The target is the A chain of a type-1 fimbrial protein from Pantoea: MGYRMLVAVLSLACFPLMAGHKWNVTLPGGRLSFSGEAIVAACQVDGVEKTVDMGQLSSNRFRYAGEYSPAVPFDIRLVNCSPRASHHVSVAFRGLTDTRMPSALSVGDAEDAASGVAIALADAEGRPVGVNSPLEPVWKLLNGTMSLHFIARYVSTTASVKGGRVDATATFLITYF

The starting design is a 63-residue minibinder: SVIEEIEILIRQIRIVTNFIIAKIEAGDKIEPDDPTLLSLEELIEILEELIEELEEKIEEAQQ

This is the structural model for those sequences.
């Protein structure tokens, strides 16, 4: 009895995932172009490169295609926002997509890569934000600092998911209007 | 339109609220000066202003 409790406590203290589950989200935070007109980015992106730890992927977790893992929250932080000329912001995600599920990010094609799985994106309400989807969430700009909140999930693309390395990459484009 | 702005704002408030709830359920502490909480306060102030604007437009239309 006591040895099982001690082992359980030590297991809970054991550190993390053997396989790195990372993706980078990079974008300069919108494009500024000065000509004879006043086109100005309303915010700066804080941390143009981000890594999201998607957690451990276990193949026995998925029994059929279209099954989702628990959500992993992430955000895009905007700082020094000044909503004078622009009152709204939207985000589009771009990246290499899964061949079976073109709205979801590919997990990579390394020799030891996971297979039968992709990464789906959504807003924090769970509304899908596809990698090439025309549906972009719209946010009201606030003064100063604000965050755009999203979630990521593993999604099975086949009934036969194989665990392995996950190395997905996305770029985001921020539009002020 | 004022209605479209209100719809965007309500959605944004729900998203921010869901994020806060998710942090609490994960066991994270929320500080009183958390930027997400401050954003929620600002969103509510903007919503109040838009509701006042809508009320004025309704009054004008009913005259």
């Amino acid at each position: 009895m006591g040895y099982r409790m001690l082992v359980a406590v030590l297991s809970l203290a054991c550190f993390p995932l053997m396989a790195g589950h990372k993706w980078n989200v990079t974008l300069p935070g919108g494009r500024l172009s000065f000509s004879g007109e006043a086109i100005v980015a309303a915010c700066q992106v804080d941390g143009v490169e981000k890594t999201v730890d998607m957690g451990q992927l276990s193949s026995n977790r998925f029994r059929y295609a279209g099954e989702y893992s628990p959500a992993v929250p992430f955000d895009i932080r905007l700082v020094n926002c000044s909503p004078r000329a622009s009152h709204h912001v939207s985000v589009a995600f771009r990246g290499l997509t899964d061949t079976r599920m073109p709205s979801a990010l590919s997990v990579g094609d390394a020799e030891d890569a996971a297979s039968g799985v992709a990464i789906a994106l959504a807003d924090a309400e769970g509304r899908p934000v596809g990698v090439n989807s025309p549906l972009e969430p719209v946010w009201k700009l606030l003064n100063g600092t604000m965050s755009l909140h999203f979630i990521a999930r593993y999604v099975s693309t086949t009934a036969s998911v194989k665990g392995g390395r996950v190395d997905a990459t996305a770029t985001f484009l921020i539009t002020y209007f | 339109s004022v209605i479209e702005e209100i719809e965007i704002l309500i959605r944004q408030i729900r998203i921010v609220t869901n994020f806060i709830i998710a942090k609490i359920e994960a066991g994270d502490k929320i500080e009183p000066d958390d930027p997400t909480l401050l954003s929620l306060e600002e969103l509510i102030e903007i919503l109040e202003e838009l509701i006042e604007e809508l009320e004025e437009k309704i009054e004008e239309a009913q005259q």

The site spans several target strands and neighbouring loops. The binder's first helix lies across target H88, the V138 to K140 stretch, H149 and an acidic patch at D123 and E125. Its second helix reaches the target loop holding L142 and N143. All structures and outcomes here are computed, not measured. Each variant is compared with the baseline, the best design so far.

With I15→K in place, the binder is predicted to fall far short of the baseline. Binder I15, on the first helix, rests against target D123, A124, E125 and H149. Lysine might seem a natural partner for the two acids, but the variant has no reliable modelled pose, which suggests that opposite charge alone is not enough.

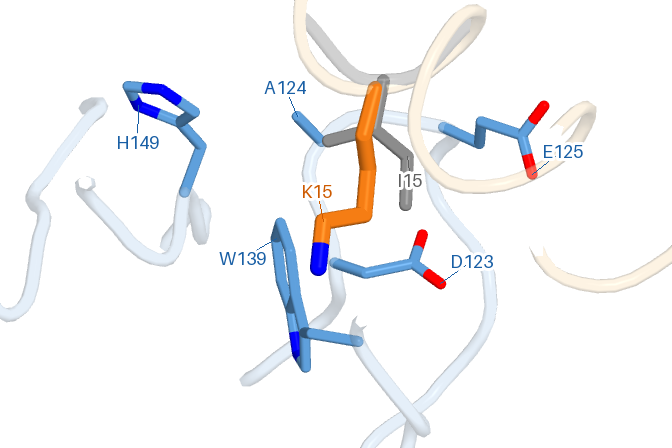
I15→K overlaid on the baseline pose, with the old side chain gray, the new one orange, and target D123, A124, E125, W139 and H149 blue. Here and below, any dashes link polar atoms that lie close in one sampled model; the description keeps to bonds found in a majority of the models.

Should N18→M be made, recognition of the target is expected to stay about the same. On the first helix, asparagine only grazes target A124 and E125, while the longer methionine settles against both. The closer contact brings no evident benefit, and N18 stays.

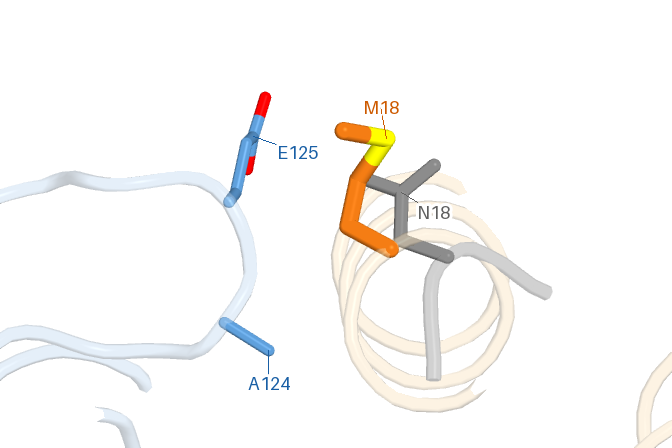
N18→M beside target A124 and E125.

The edit I46→V modifies the second helix, and predicted affinity falls. Isoleucine makes only light contact with target K140 and L142, yet removing one methyl group leaves the binder's placement uncertain. Such faint contacts do not readily explain the loss.

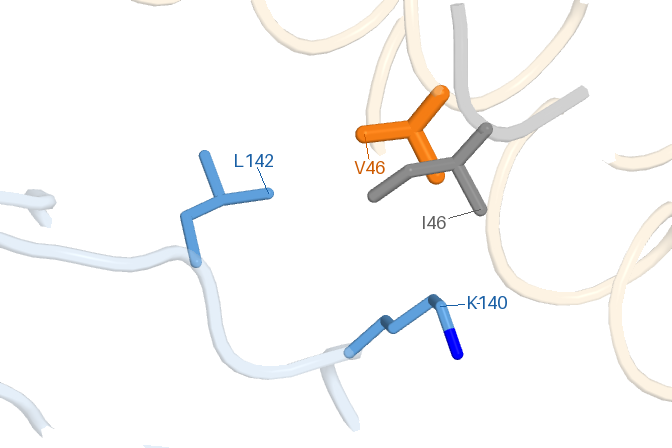
I46→V near target K140 and L142.

After V16→P, the binder shows roughly the same computed affinity as the baseline. Valine, on the first helix, just brushes target H149. Proline keeps no consistent contact, and the pose shifts. Proline often disrupts helices, so the tolerance is notable, but the edit is not kept.

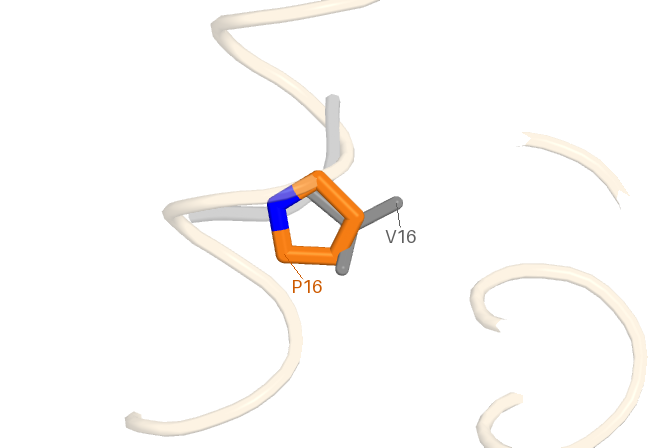
V16→P, with the baseline binder overlaid on the variant's pose.

With F19→R in place, the binder is predicted to underperform the baseline badly. The phenylalanine ring on the first helix lies against target H149, and with arginine no dependable pose emerges. A flexible, charged side chain is probably a poor substitute for ring-to-ring contact.

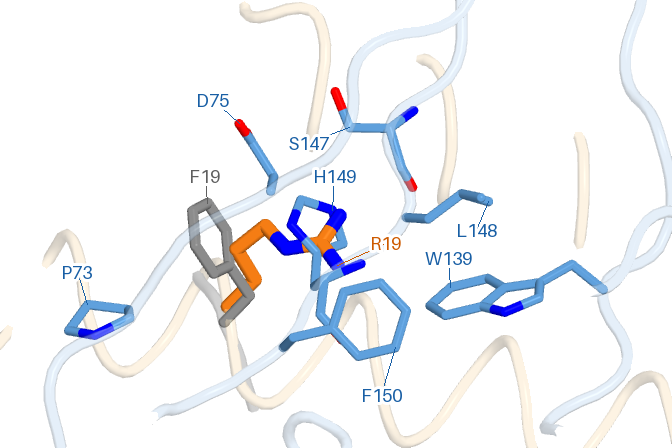
F19→R overlaid on the baseline pose, among target residues including W139, S147 and H149.

Should E5→D be made, recognition is expected to deteriorate. Binder E5, early in the first helix, forms a hydrogen bond with target H88 and a salt bridge with K140. Aspartate keeps the charge but is one carbon shorter, so it may lack the reach, though the variant's pose is too uncertain to confirm this.

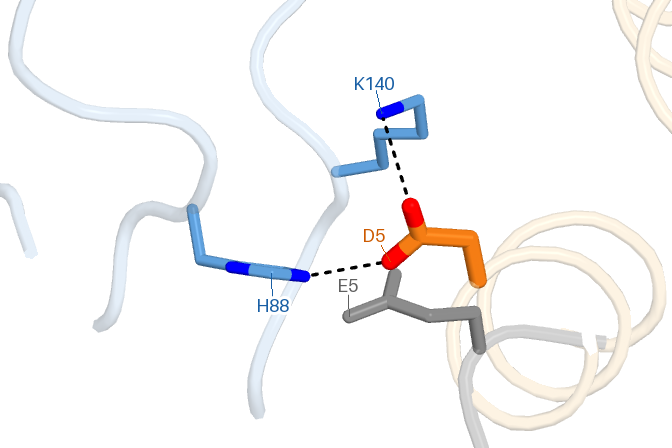
E5→D with target H88 and K140.

The edit I15→S shrinks a first-helix side chain, and modelled affinity holds about steady. Isoleucine's packing against target D123, A124, E125 and H149 gives way to glancing contact with A124 and H149, and the binder shifts. That hydrophobic packing apparently contributes little. The starting design remains the baseline.

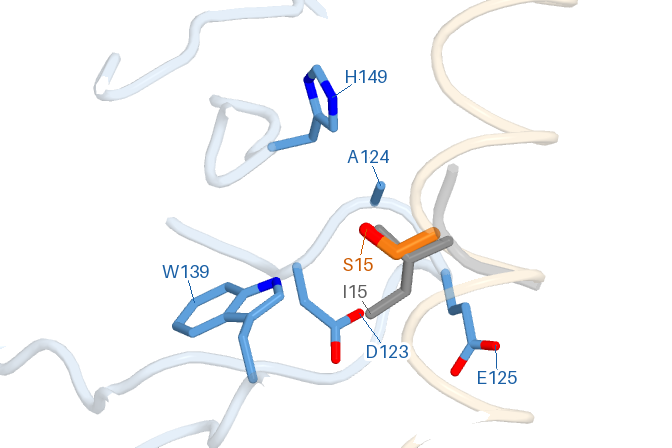
I15→S among target D123, A124, E125, W139 and H149.

After F19→Y, the binder shows a predicted gain in affinity over the baseline. Tyrosine keeps the ring against target H149 and adds a hydroxyl. The pose moves, and binder E5 loses its salt bridge to target K140. A ring with a polar edge may suit this surface better, but no new bond from Y19 accounts for the gain. This variant becomes the baseline.

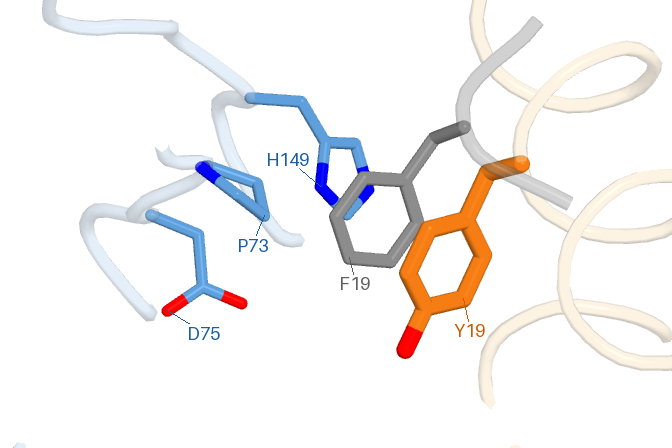
F19→Y with target P73, D75 and H149.

With L9→F in place, the binder is predicted to trail the baseline by a wide margin. Leucine on the first helix leans on target K140, whereas the phenylalanine variant cannot be placed with confidence. The larger, rigid ring may not fit there.

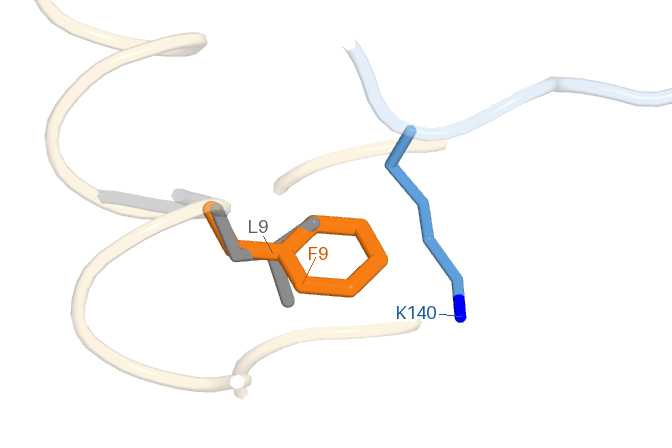
L9→F beside target K140.

Should I46→V be made on the baseline that now carries Y19, recognition is expected to weaken. Both side chains pack against target K140, and the differences lie elsewhere. Binder E5 regains its salt bridge to K140, but binder L9 loses its packing there, and binder S39 loses a hydrogen bond to the backbone of target T145. Isoleucine may help seat the two helices.

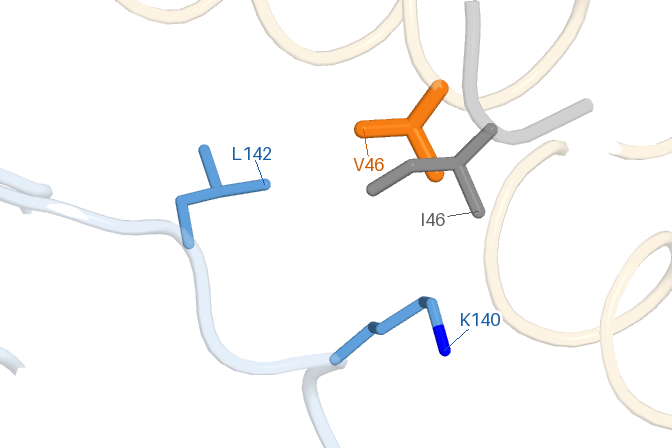
I46→V in the Y19 design, near target K140 and L142.

The edit E5→Q removes a negative charge, and predicted affinity falls sharply. In this baseline, glutamate hydrogen-bonds to target H88. Glutamine has similar reach but yields no trustworthy pose. Together with the aspartate variant, this suggests that both length and charge matter.

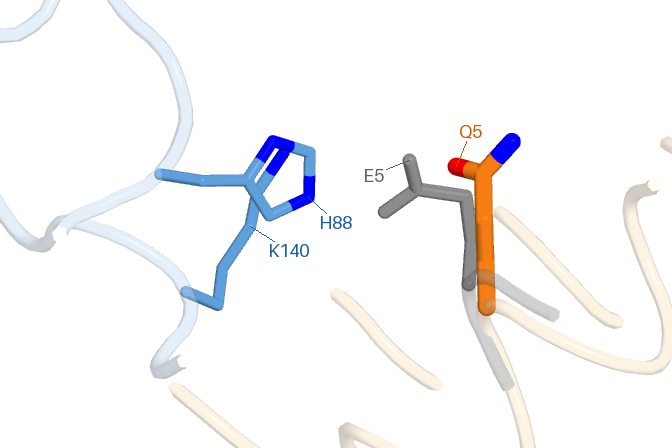
E5→Q overlaid on the baseline pose, with target H88 and K140.

After I15→R, the binder shows a large computed gain in affinity. Arginine keeps isoleucine's contacts with target A124 and E125, leaves H149, and packs against D123 and W139. It also forms salt bridges with D123 and E125 and a hydrogen bond to the V138 backbone. Nearby, binder I8 meets target H88 and binder R11 pairs with target E125, while the second helix gives up hydrogen bonds to the backbone of target N143 and T145.

Arginine's broad guanidinium group can engage several partners at once, which may be what lysine lacks. Lysine is tried only with F19, however, so the comparison is imperfect. R15 joins Y19 in the baseline.

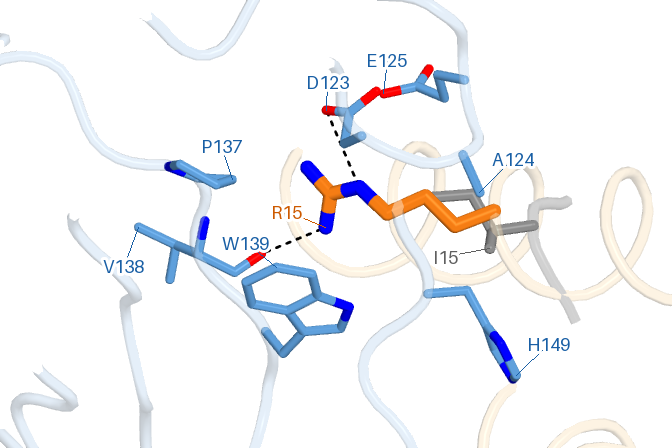
I15→R among target residues including D123, E125, V138 and W139.

With T36→D in place, the binder is predicted to outbind the baseline. Threonine on the second helix already hydrogen-bonds to target H149. Aspartate keeps that bond and also packs against the histidine, and its carboxylate may be the better acceptor. The gain comes despite the loss of a salt bridge from binder R11 to target D123 and of contact between binder P35 and target T145. D36 is carried forward.

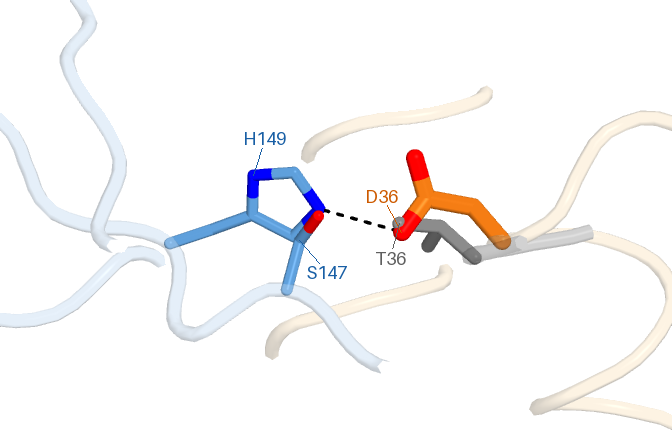
T36→D near target S147 and H149.

Should L9→V be made, recognition is expected to continue largely unaltered. Valine lacks leucine's steady contact with target K140, and binder I8 comes away from target H88. Perhaps in compensation, binder E5 forms a salt bridge with K140 and binder E42 hydrogen-bonds to target N143. The baseline keeps L9.

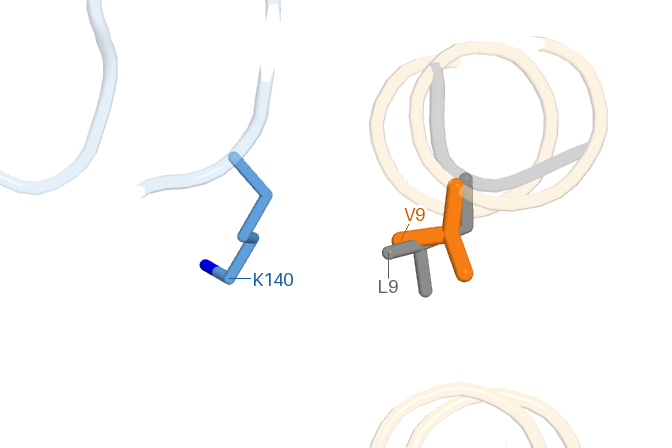
L9→V next to target K140.

The edit Y19→R trades a ring for a positive charge, and modelled affinity drops steeply. Tyrosine sits against target H149, while arginine again leaves the binder without a convincing pose. Even with R15 and D36 present, this position seems to need its ring.

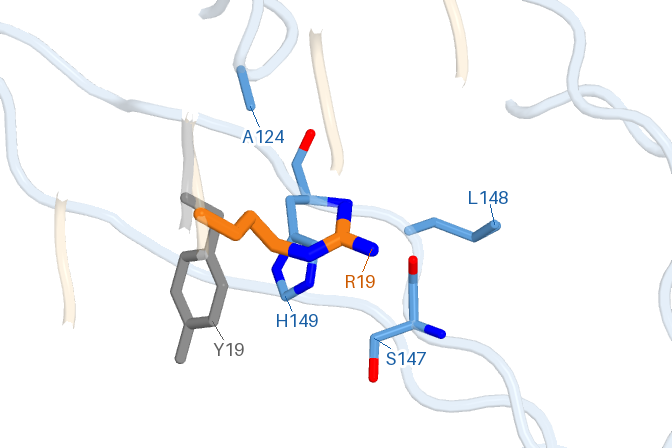
Y19→R overlaid on the baseline pose, with target A124, S147, L148 and H149.

After Y19→S, the binder shows a large predicted loss in affinity. Serine still touches target H149 and even hydrogen-bonds to it, and binder P35 regains contact with target T145, but binder R15 stops packing against target D123. A small polar group apparently cannot replace a broad aromatic face.

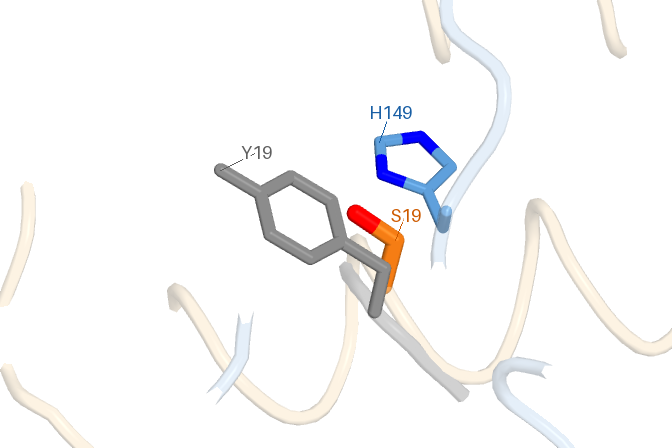
Y19→S beside target H149.

With V16→H in place, the binder is predicted to do far worse than the baseline. Valine skims target H149, and histidine likewise only skims S147 and H149, but binder D36 loses its packing against H149. Unlike compact valine or proline, the bulkier ring may disturb that neighbouring contact.

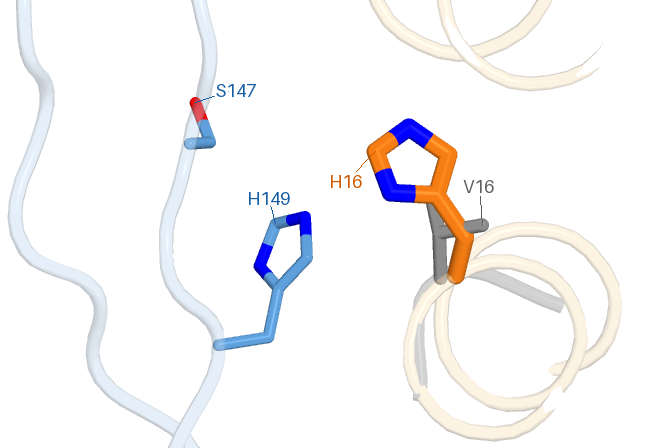
V16→H near target S147 and H149.

The best design overall carries I15→R, F19→Y and T36→D, has a confidently modelled interface, and is predicted to bind far better than the start: SVIEEIEILIRQIRRVTNYIIAKIEAGDKIEPDDPDLLSLEELIEILEELIEELEEKIEEAQQ

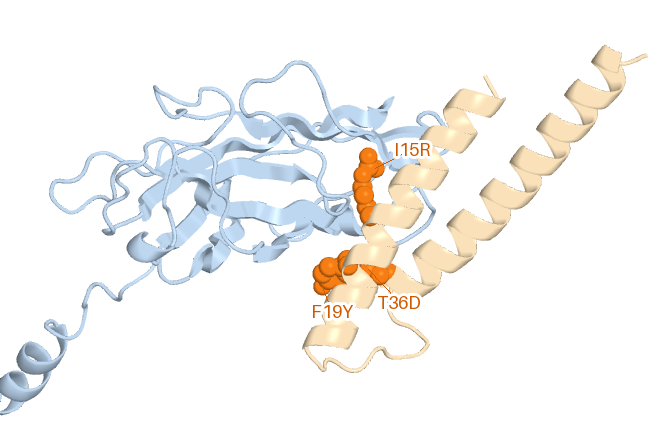
The final complex, with the target pale blue, the binder pale orange, and the side chains of binder R15, Y19 and D36 as orange spheres.

Against this target, the predictions favor two anchors. One is arginine at binder position 15, which pairs with target D123, packs against W139 and bonds to the V138 backbone, while binder R11 and R14 pair with target E125. The other surrounds target H149, with an aromatic ring at binder position 19, preferably tyrosine, and aspartate at 36.

The predictions also favor glutamate at binder position 5 for target H88, and isoleucine at 46 beside target K140, with leucine or valine acceptable at 9. Binder I8 and Q12 cover the target's V138 to K140 strand, and binder E42 and L43 meet target L142, though no variant tests these four. They weigh against lysine at 15, arginine or serine at 19, a shorter or neutral side chain at 5, valine at 46, and bulky rings at 9 or 16.